# Side-chain replacements in a nanobody designed against arsenate reductase

The nanobody covers a largely helical surface of an arsenate reductase from Sphingomonadaceae. Alanines and leucines make much of this surface flat and nonpolar, while aspartates give one side a negative charge. All structures and binding outcomes described here are computed, and none is measured.

Target sequence: MTVKVERGIRAGMKATIYHNPRCGTSRNALAILEEAGAVVTIVEYLKTPPSRETLARLYAKAGITPRQGLRVKEPAAAALAGAPDDAILDAMAADPILIERPIVKTEKGVVLARPADKVREVL

Starting nanobody (VHH) sequence: QVQLAESGGGLVQPGGSLRLSCSASGGDFGNYFMGWYRQAPGKQRELVASIFQVRRVYTNYADSVKGRFTISRDNVEKRVYLEMNNLKPEDTAVYYCNARFSEDEYWGQGTQVTVSS

Backbone model:
């Protein structure tokens, strides 16, 4: 008799990861959540962009500013040099490639998991 | 897919003024983060001013041009402008129009601005 255990079937800590499957750090963070037995909701934020309000709450809970969550490697980020946090949030909501990843939310808090091991701070 | 063309450059004396214009064709102009960059001989290209609109218009300026330069855009005519006042010799550069959105980035050919006594 073979028993299959799928993500989300077990009772465990609920986690949401704002995920890019093409990003090594994002994949590593997901792996840590799976090893911990978390019930993981995966949000591919490039396909399903979080709202400005959602991003603001995530950064506030993580104890970081929107600028600290800005993916500076992206060409569009250069246009935001010196911009206030309000403008950065609007830009991220309009162009989600600007959102640094992965963001992990659990019942214990929110972390921008770079490096991926920072996920353990909210487990 | 976006084509950008600059105009309005030239030779001007210190303290003078110029207005640069950038026309855009193709693409969805309203979505693009627009900017002016400049490159002086022997220097890296640097941001001068940027403008984008989501819920409201956001502008940003390099410290060296604040209070002297004004960026604006006309979404109907698909143009971006740079009004440059109180020009200084250190403003001498090729000025480039730039459009960015997501992974896309487009540049104009550039227009020369020379500030010389």
């Amino acid at each position: 008799m073979t028993v299959k255990v799928e993500r989300g079937i077990r009772a465990g800590m609920k986690a949401t990861i704002y995920h890019n499957p093409r990003c090594g750090t994002s994949r590593n963070a997901l792996a840590i959540l799976e090893e911990a037995g978390a019930v993981v909701t995966i949000v591919e934020y490039l396909k399903t962009p979080p709202s400005r309000e959602t991003l603001a709450r995530l950064y506030a809970k993580a104890g970081i500013t929107p600028r600290q969550g800005l993916r500076v490697k992206e060409p569009a980020a250069a246009a935001l040099a010196g911009a206030p946090d309000d403008a950065i949030l609007d830009a991220m909501a309009a162009d989600p490639i600007l959102i640094e990843r992965p963001i992990v939310k659990t019942e214990k808090g929110v972390v921008l998991a770079r490096p991926a091991d920072k996920v353990r701070e909210v487990l | 897919q976006v084509q950008l063309a600059e105009s309005g450059g030239g030779l001007v004396q210190p303290g003078g003024s110029l207005r640069l214009s950038c026309s855009a064709s193709g693409g969805d102009f309203g979505n693009y983060f627009m900017g002016w960059y400049r490159q002086a001989p022997g220097k890296q290209r640097e941001l001068v001013a940027s403008i984008f609109q989501v819920r409201r218009v956001y502008t940003n300026y390099a410290d060296s041009v604040k209070g002297r330069f004004t960026i604006s855009r006309d979404n109907v005519e698909k143009r971006v402008y740079l009004e440059m006042n109180n020009l200084k010799p250190e403003d001498t550069a090729v000025y480039y129009c730039n459009a960015r959105f997501s992974e896309d980035e487009y540049w104009g050919q550039g227009t020369q601005v020379t500030v010389s006594s």

Residues are numbered sequentially along each chain, without an antibody numbering scheme. In the starting model, the binder's Phe33 in CDR1 and Phe52 in CDR2 lie on the nonpolar patch. Its Arg55, Arg56 and Tyr58 engage the target's Asp86 and Asp90, and CDR3 reaches the target's Pro75 and Asp95. Each variant is built on, and compared with, the best design so far, called the baseline.

## 1. R55H, Y58N and F101R

The replacements R55H and Y58N in CDR2, with F101R in CDR3, are predicted to diminish binding sharply. In the baseline, the binder's Arg55 forms a salt bridge with the target's Asp90, Tyr58 hydrogen-bonds to the target's Asp86 and Asp90, and Phe101 rests on its Ala94 and Asp95. Histidine is mostly uncharged and asparagine is short, so the hold on the aspartates may suffer. No reliable pose emerges to test this, and the baseline stays.

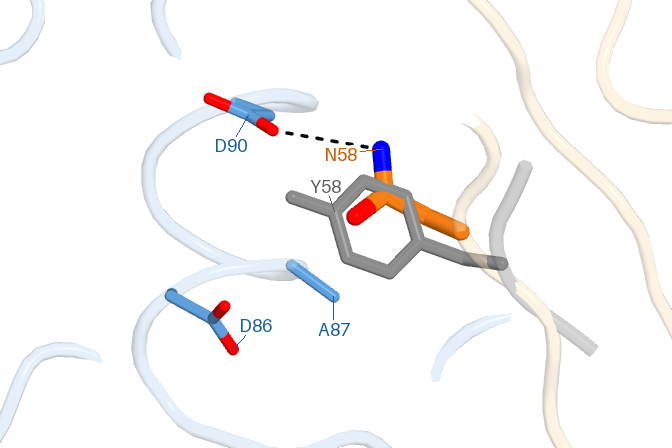
Y58N beside the target's Asp86, Ala87 and Asp90, with the old side chain gray, the new one orange and target residues blue. Here and below, any dashes link polar atoms that lie close in one sampled model; the text follows the consensus of the predictions, so the two can differ.

## 2. R100K

With R100K in CDR3, the nanobody is predicted to bind more tightly. Arg100 lies against the target's Pro75 and Ala76 and hydrogen-bonds to the Pro75 backbone. Lysine keeps the positive charge and the packing but gives up the hydrogen bond, so the contacts do not explain the gain. Lys100 enters the baseline.

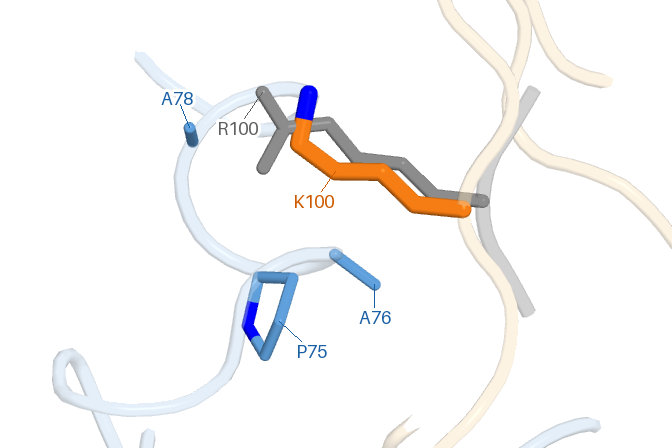
R100K with the target's Pro75, Ala76 and Ala78.

## 3. S50P, V54T and F101P

Combining S50P and V54T in CDR2 with F101P is predicted to be strongly deleterious. The binder's Ser50 hydrogen-bonds to the backbone of the target's Ala79, Val54 meets the target's Asp90 and Ala94, and Phe101 meets its Asp95. Prolines restrict the backbone and could distort both loops, but the variant cannot be placed with confidence and the cause remains open. It is set aside.

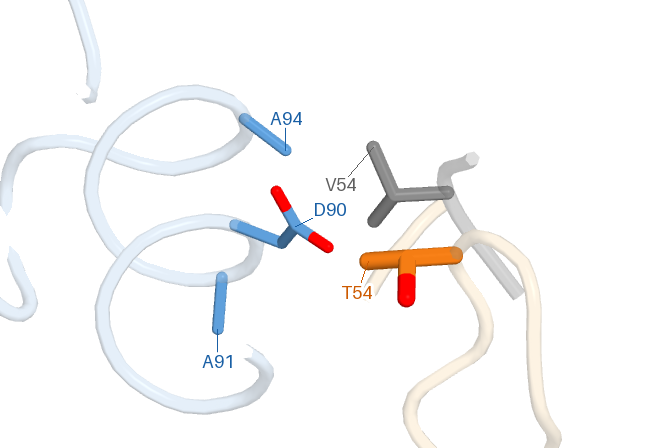
V54T with the target's Asp90, Ala91 and Ala94.

## 4. F52Y and V54F

When F52Y and V54F enlarge two CDR2 side chains, the modelled interaction gets much weaker. The binder's Phe52 sits on the target's Leu80, Ala87 and Ala91, which offer no side-chain partner for a tyrosine hydroxyl. A second ring at position 54 might add crowding. Both ideas are inferences, since no dependable pose is found, and neither replacement is kept.

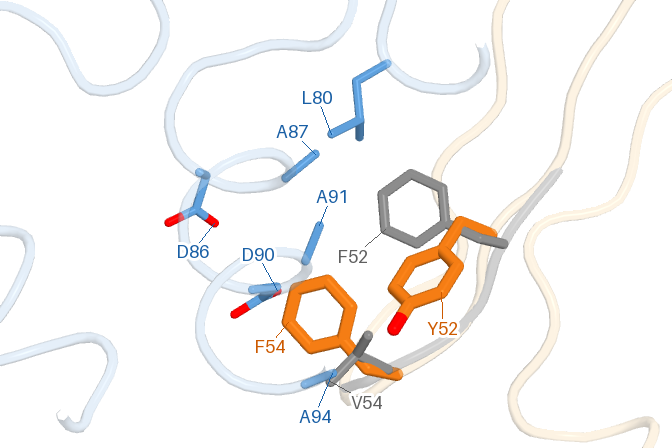
F52Y and V54F laid onto the earlier design's pose, near the target's Leu80, Ala87, Asp90, Ala91 and Ala94.

## 5. S50A and V54G

Trimming CDR2 with S50A and V54G is predicted to be neutral. The binder's Ala50 still touches the target's Ala79, without the hydrogen bond, and Gly54 only grazes the target's Asp90. The binder's Phe52 trades the target's Leu80 and Ala87 for Asp90 and Ala94, which Val54 previously covered. The Arg55 backbone gains a hydrogen bond to that aspartate, while Phe33 leaves the target's Ala79. Gains and losses appear to cancel, and the baseline is unchanged.

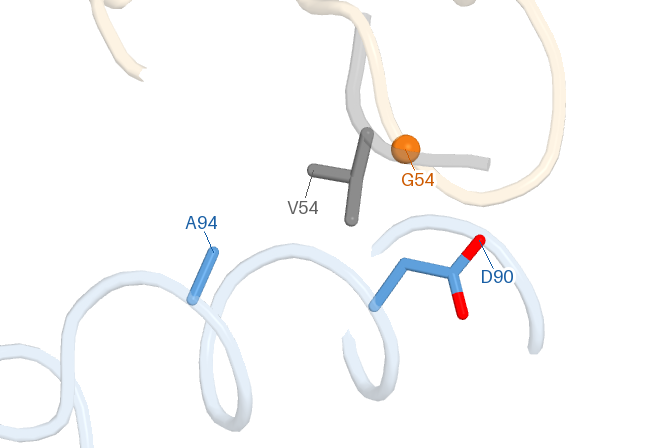
V54G with the target's Asp90 and Ala94.

## 6. F33Y

Adding a hydroxyl in CDR1 through F33Y is predicted to diminish binding. Phe33 covers the target's Ala76, Ala79 and Ala91, whereas Tyr33 lies on its Pro84, Asp86 and Ala87 and hydrogen-bonds to Asp90. The binder's Ser50 and Phe52 lose the target's Ala79 and Ala91, respectively. In this background, the new polar contact seems a poor exchange for the original nonpolar packing, and Phe33 remains.

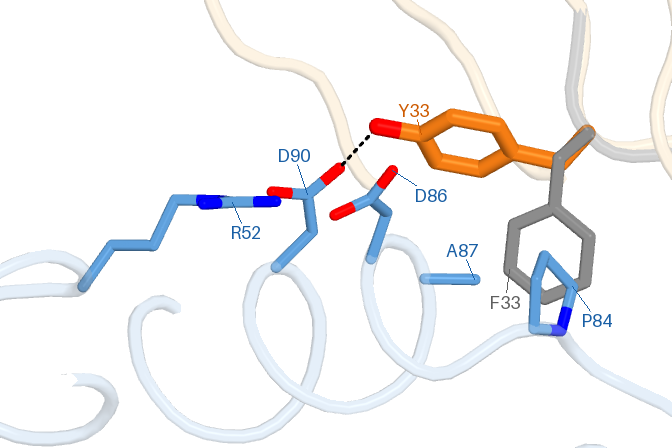
F33Y with the old binder laid onto the new pose, near the target's Pro84, Asp86, Ala87 and Asp90.

## 7. S50T, S102Y and E105P

The variant carrying S50T, with S102Y and E105P in CDR3, is predicted to bind far more weakly. In the baseline, the binder's Ser50 bonds to the target's Ala79 backbone, Ser102 bonds to the target's Asp95 through both backbone and side chain, and Glu105 touches its Pro75. A bulky ring and a proline could disturb this fit, although no credible pose shows which change matters. None is retained.

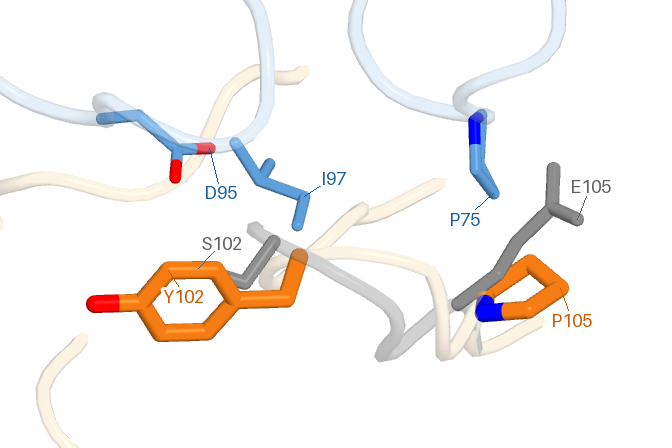
S102Y and E105P laid onto the earlier design's pose, with the target's Pro75, Asp95 and Ile97.

## 8. R55Q

On its own, R55Q in CDR2 is predicted to be strongly deleterious. The binder's Arg55 pairs with the target's Asp90 but also lies near the like-charged Arg52 of the target. Neutral glutamine would remove both the attraction and the repulsion. The complex can no longer be modelled reliably, suggesting that the salt bridge matters more. Arg55 stays.

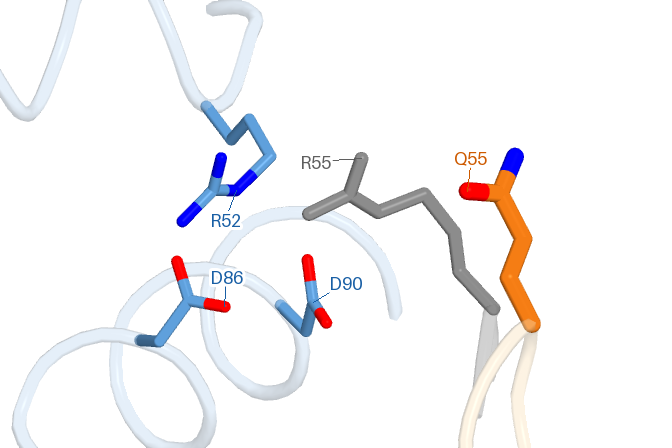
R55Q laid onto the earlier design's pose, with the target's Arg52, Asp86 and Asp90.

## 9. F52H, F101V and E105R

With F52H, F101V and E105R together, the modelled interaction gets much weaker. Histidine offers a smaller, more polar ring to the target's Leu80, Ala87 and Ala91. In CDR3, valine shortens the side chain beside the target's Asp95, and arginine reverses the charge beside its Pro75. The pose is too uncertain to separate these effects, and the baseline holds.

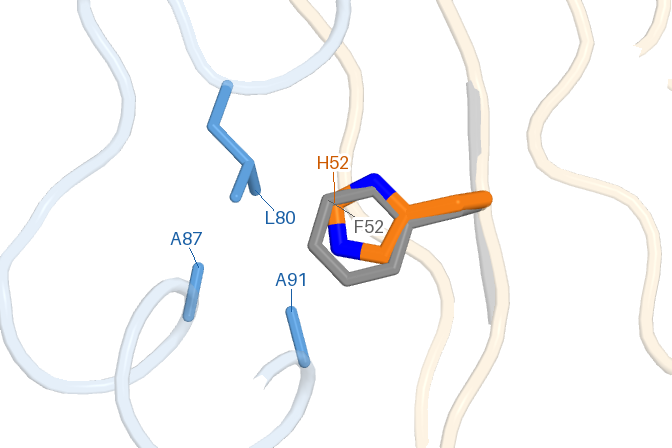
F52H laid onto the earlier design's pose, with the target's Leu80, Ala87 and Ala91.

## 10. F33L, F52I and R56N

Introducing F33L, F52I and R56N is predicted to diminish binding greatly. The first two remove the rings covering the target's alanine-rich patch, and the third removes the charge that pairs with its Asp86. Leucine and isoleucine are hydrophobic but may cover a flat surface less fully. No trustworthy pose is available to check this, and the variant is dropped.

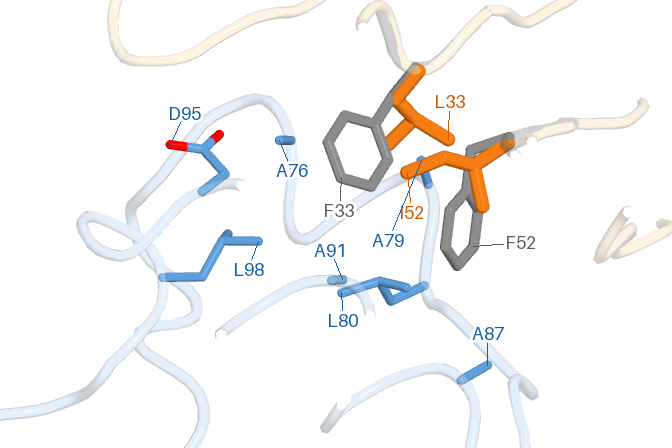
F33L and F52I laid onto the earlier design's pose, with the target's Ala76, Ala79, Leu80, Ala87, Ala91 and Leu98.

## 11. E103D

Shortening a CDR3 side chain by one methylene, E103D is predicted to be strongly deleterious. The binder's Glu103 only brushes the target's Glu74, Pro75 and Ile97, yet the aspartate variant yields no convincing pose. Such light contacts do not account for so large a loss. The baseline keeps Glu103.

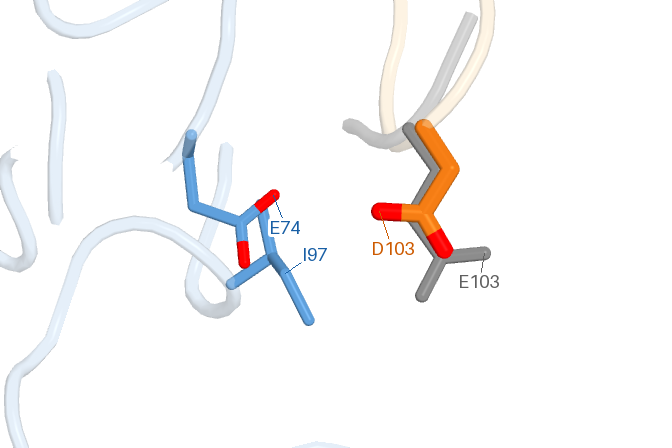
E103D laid onto the earlier design's pose, with the target's Glu74 and Ile97.

## 12. Y32N and F101K

Pairing Y32N in CDR1 with F101K in CDR3 is predicted to boost binding substantially. The binder's Tyr32 has no persistent target contact, and Phe101 rests on the target's Asp95. Their successors touch only lightly, Asn32 at the target's Ala94 and Lys101 at Ala94 and Asp95.

The pose, however, shifts. The binder's Phe52 gains the target's Ala76 and Leu98, Phe33 gains Pro75 while leaving Ala79 and Ala91, and Ser50 also leaves Ala79. The benefit plausibly comes from this reseating, though it cannot be assigned to either replacement alone. Both join the baseline.

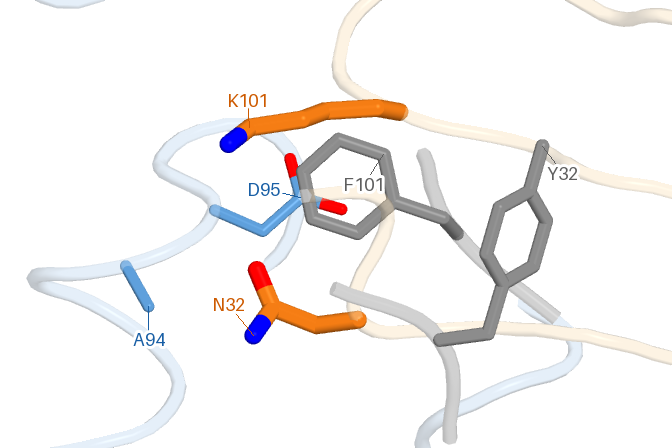
F101K and Y32N with the target's Ala94 and Asp95.

## 13. F52Y and Y58D

After F52Y and Y58D in CDR2, the nanobody is predicted to bind far more weakly. The binder's Phe52 now contacts the target's Ala76, Leu80, Ala91 and Leu98, and Tyr58 covers its Leu80, Ala83 and Ala87. Placing a hydroxyl and a carboxylate on this nonpolar surface probably costs hydration with little return. The variant lacks a well-defined pose and is not carried forward.

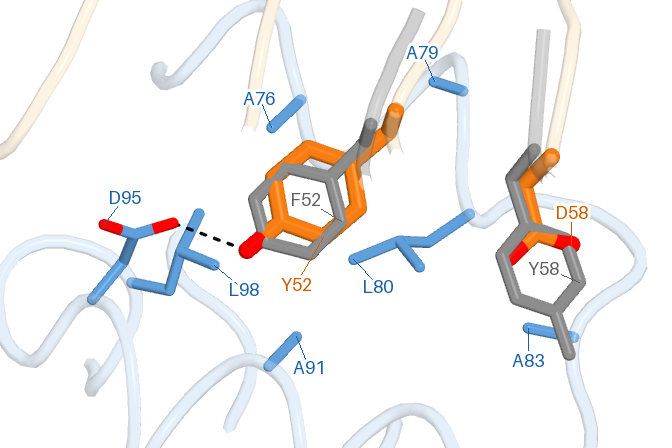
F52Y and Y58D with target residues including Ala76, Leu80, Ala83, Ala91 and Leu98.

## 14. N32S, V54I and R55S

The set N32S, V54I and R55S is predicted to be strongly deleterious. The binder's Ile54 extends valine's contact with the target's Asp90 to Ala87 and Ala91, while Tyr58 exchanges the target's Ala87 for Ala79. Neither serine keeps a lasting contact, so the salt bridge to Asp90 disappears. Given the result of R55Q, that loss is the likeliest cause. The baseline stands.

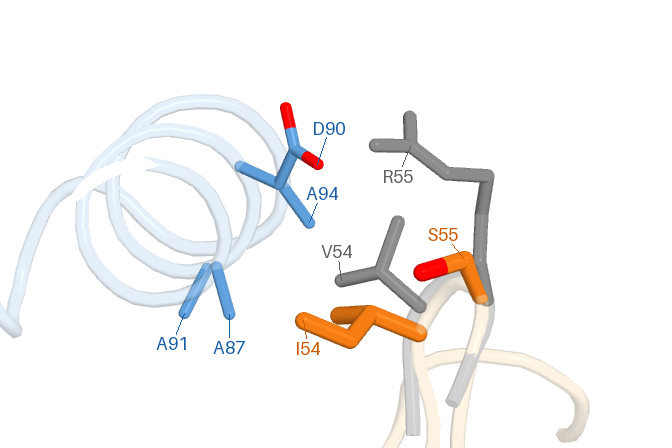
V54I and R55S with the target's Ala87, Asp90, Ala91 and Ala94.

## 15. F52I

With F52I as the only replacement, the modelled interaction gets weaker. Isoleucine keeps the target's Leu80 but loses Ala76, Ala91 and Leu98. The binder's Val54 picks up Ala91, and its Arg55 comes near the target's like-charged Arg52. Hydrophobicity alone seems insufficient here, presumably because a branched chain cannot span the patch as the ring does. Phe52 is retained.

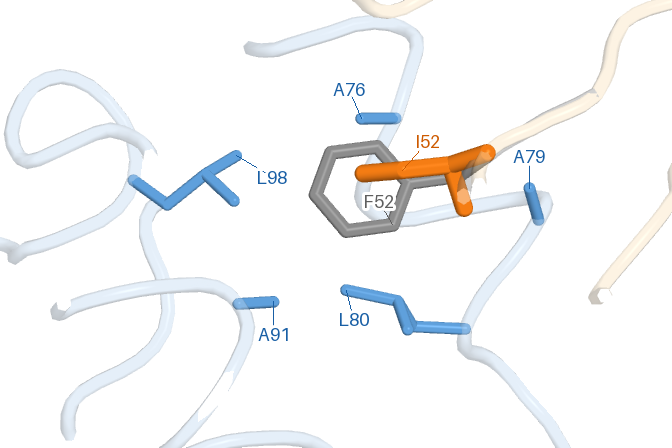
F52I with the target's Ala76, Ala79, Leu80, Ala91 and Leu98.

## 16. F33Y, S102G and E103Y

Together, F33Y, S102G and E103Y are predicted to be beneficial. The binder's Glu103, which in the shifted pose pairs with the target's Arg22 and touches Leu46, gives way to a tyrosine that packs against Arg22, Leu46 and Ile97 and hydrogen-bonds to Asn20. Gly102 preserves the backbone bond to the target's Asp95, and Tyr58 gains the target's Pro84.

Unlike in variant 6, Tyr33 keeps the phenylalanine's contacts, here the target's Pro75 and Ala76, so its effect seems to depend on context. The broader reach of Tyr103 may explain the gain, but it is not tested separately. All three enter the baseline.

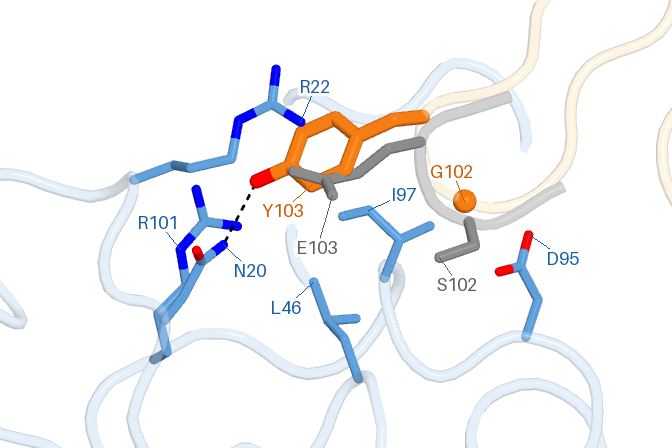
E103Y and S102G with the target's Asn20, Arg22, Leu46, Asp95 and Ile97.

## 17. F52I and Y103L

Exchanging two rings for aliphatic chains, F52I and Y103L are predicted to diminish binding. The binder's Ile52 reaches only the target's Ala79 and Leu80. Leu103 loses the bond to the target's Asn20 and merely skims Arg22 and Ile97. Val54 gains the target's Ala91, but Tyr58 loses its Leu80. Because F52I is already unfavorable alone, the share due to Leu103 is uncertain. Neither is adopted.

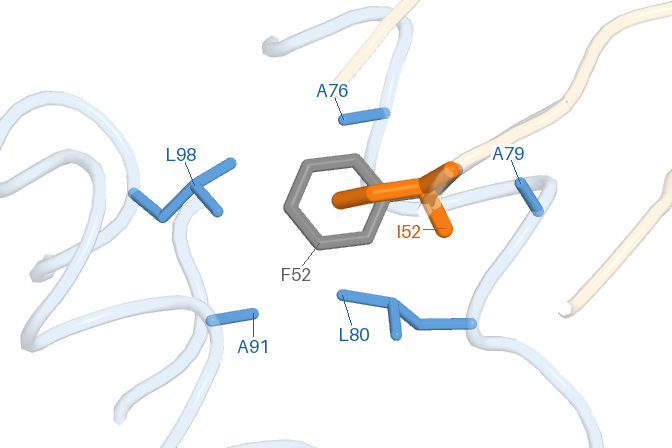
F52I with the target's Ala76, Ala79, Leu80, Ala91 and Leu98.

## 18. Y58I and Y103W

The variant with Y58I and Y103W is predicted to bind much more weakly. The binder's Ile58 keeps the target's Ala83 and Ala87 but loses Leu80 and Pro84. Trp103 retains only the target's Ile97, so a larger ring brings no wider contact. The binder's Tyr33 and Phe52 move toward the target's Ala79, leaving Pro75 and Ala76 respectively. Its Asn60 loses the target's Ala78, and Arg55 nears the target's Arg52. The fit appears disturbed throughout, and both tyrosines stay.

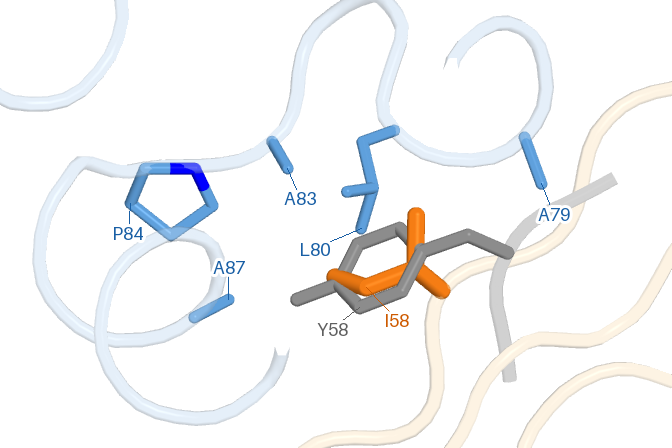
Y58I with the target's Ala79, Leu80, Ala83, Pro84 and Ala87.

## The final design and what the target favors

Variant 16 is the best design overall, carrying Y32N, F33Y, R100K, F101K, S102G and E103Y. Its interface is modelled with confidence, and it is predicted to bind far more tightly than the starting nanobody.

Final sequence: QVQLAESGGGLVQPGGSLRLSCSASGGDFGNNYMGWYRQAPGKQRELVASIFQVRRVYTNYADSVKGRFTISRDNVEKRVYLEMNNLKPEDTAVYYCNAKKGYDEYWGQGTQVTVSS

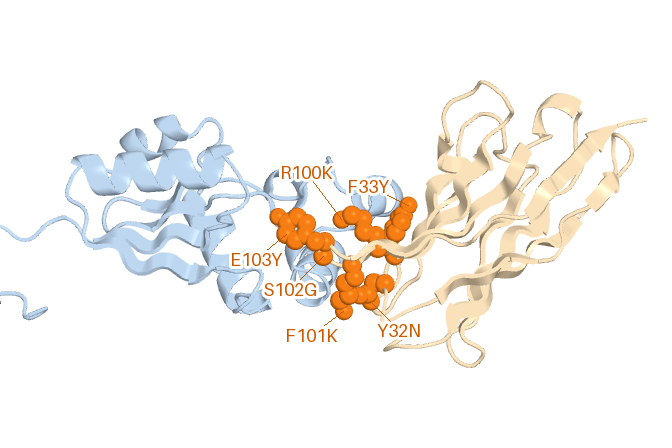
The whole final complex, with the target pale blue, the binder pale orange and side chains that differ from the start as orange spheres.

The predictions favor aromatic rings across the target's nonpolar patch. The binder's Phe52 spans Ala76, Leu80, Ala91 and Leu98, its Tyr58 covers Leu80, Ala83, Pro84 and Ala87, and its Tyr33 rests on Pro75 and Ala76. The framework residue Asn60 adds packing against the target's Ala78 and Ala79.

Around this patch, the models favor positive side chains facing acidic ones: the binder's Arg55 pairs with the target's Asp90, and Lys100 with its Glu74. Binder position 102 bonds to the target's Asp95 through its backbone, for which glycine suffices. Tyrosine at 103 combines packing on the target's Arg22, Leu46 and Ile97 with a hydrogen bond to Asn20.

The clearest changes to avoid, each predicted to be deleterious alone, are neutralizing Arg55, exchanging Phe52 for isoleucine and placing aspartate at 103. Polar rings at 52, loss of tyrosine at 58 or 103, and new prolines also fare poorly, but only combined replacements support those cautions. Preferences can depend on the pose, as position 33 suggests, and whether any of these designs binds remains to be tested experimentally.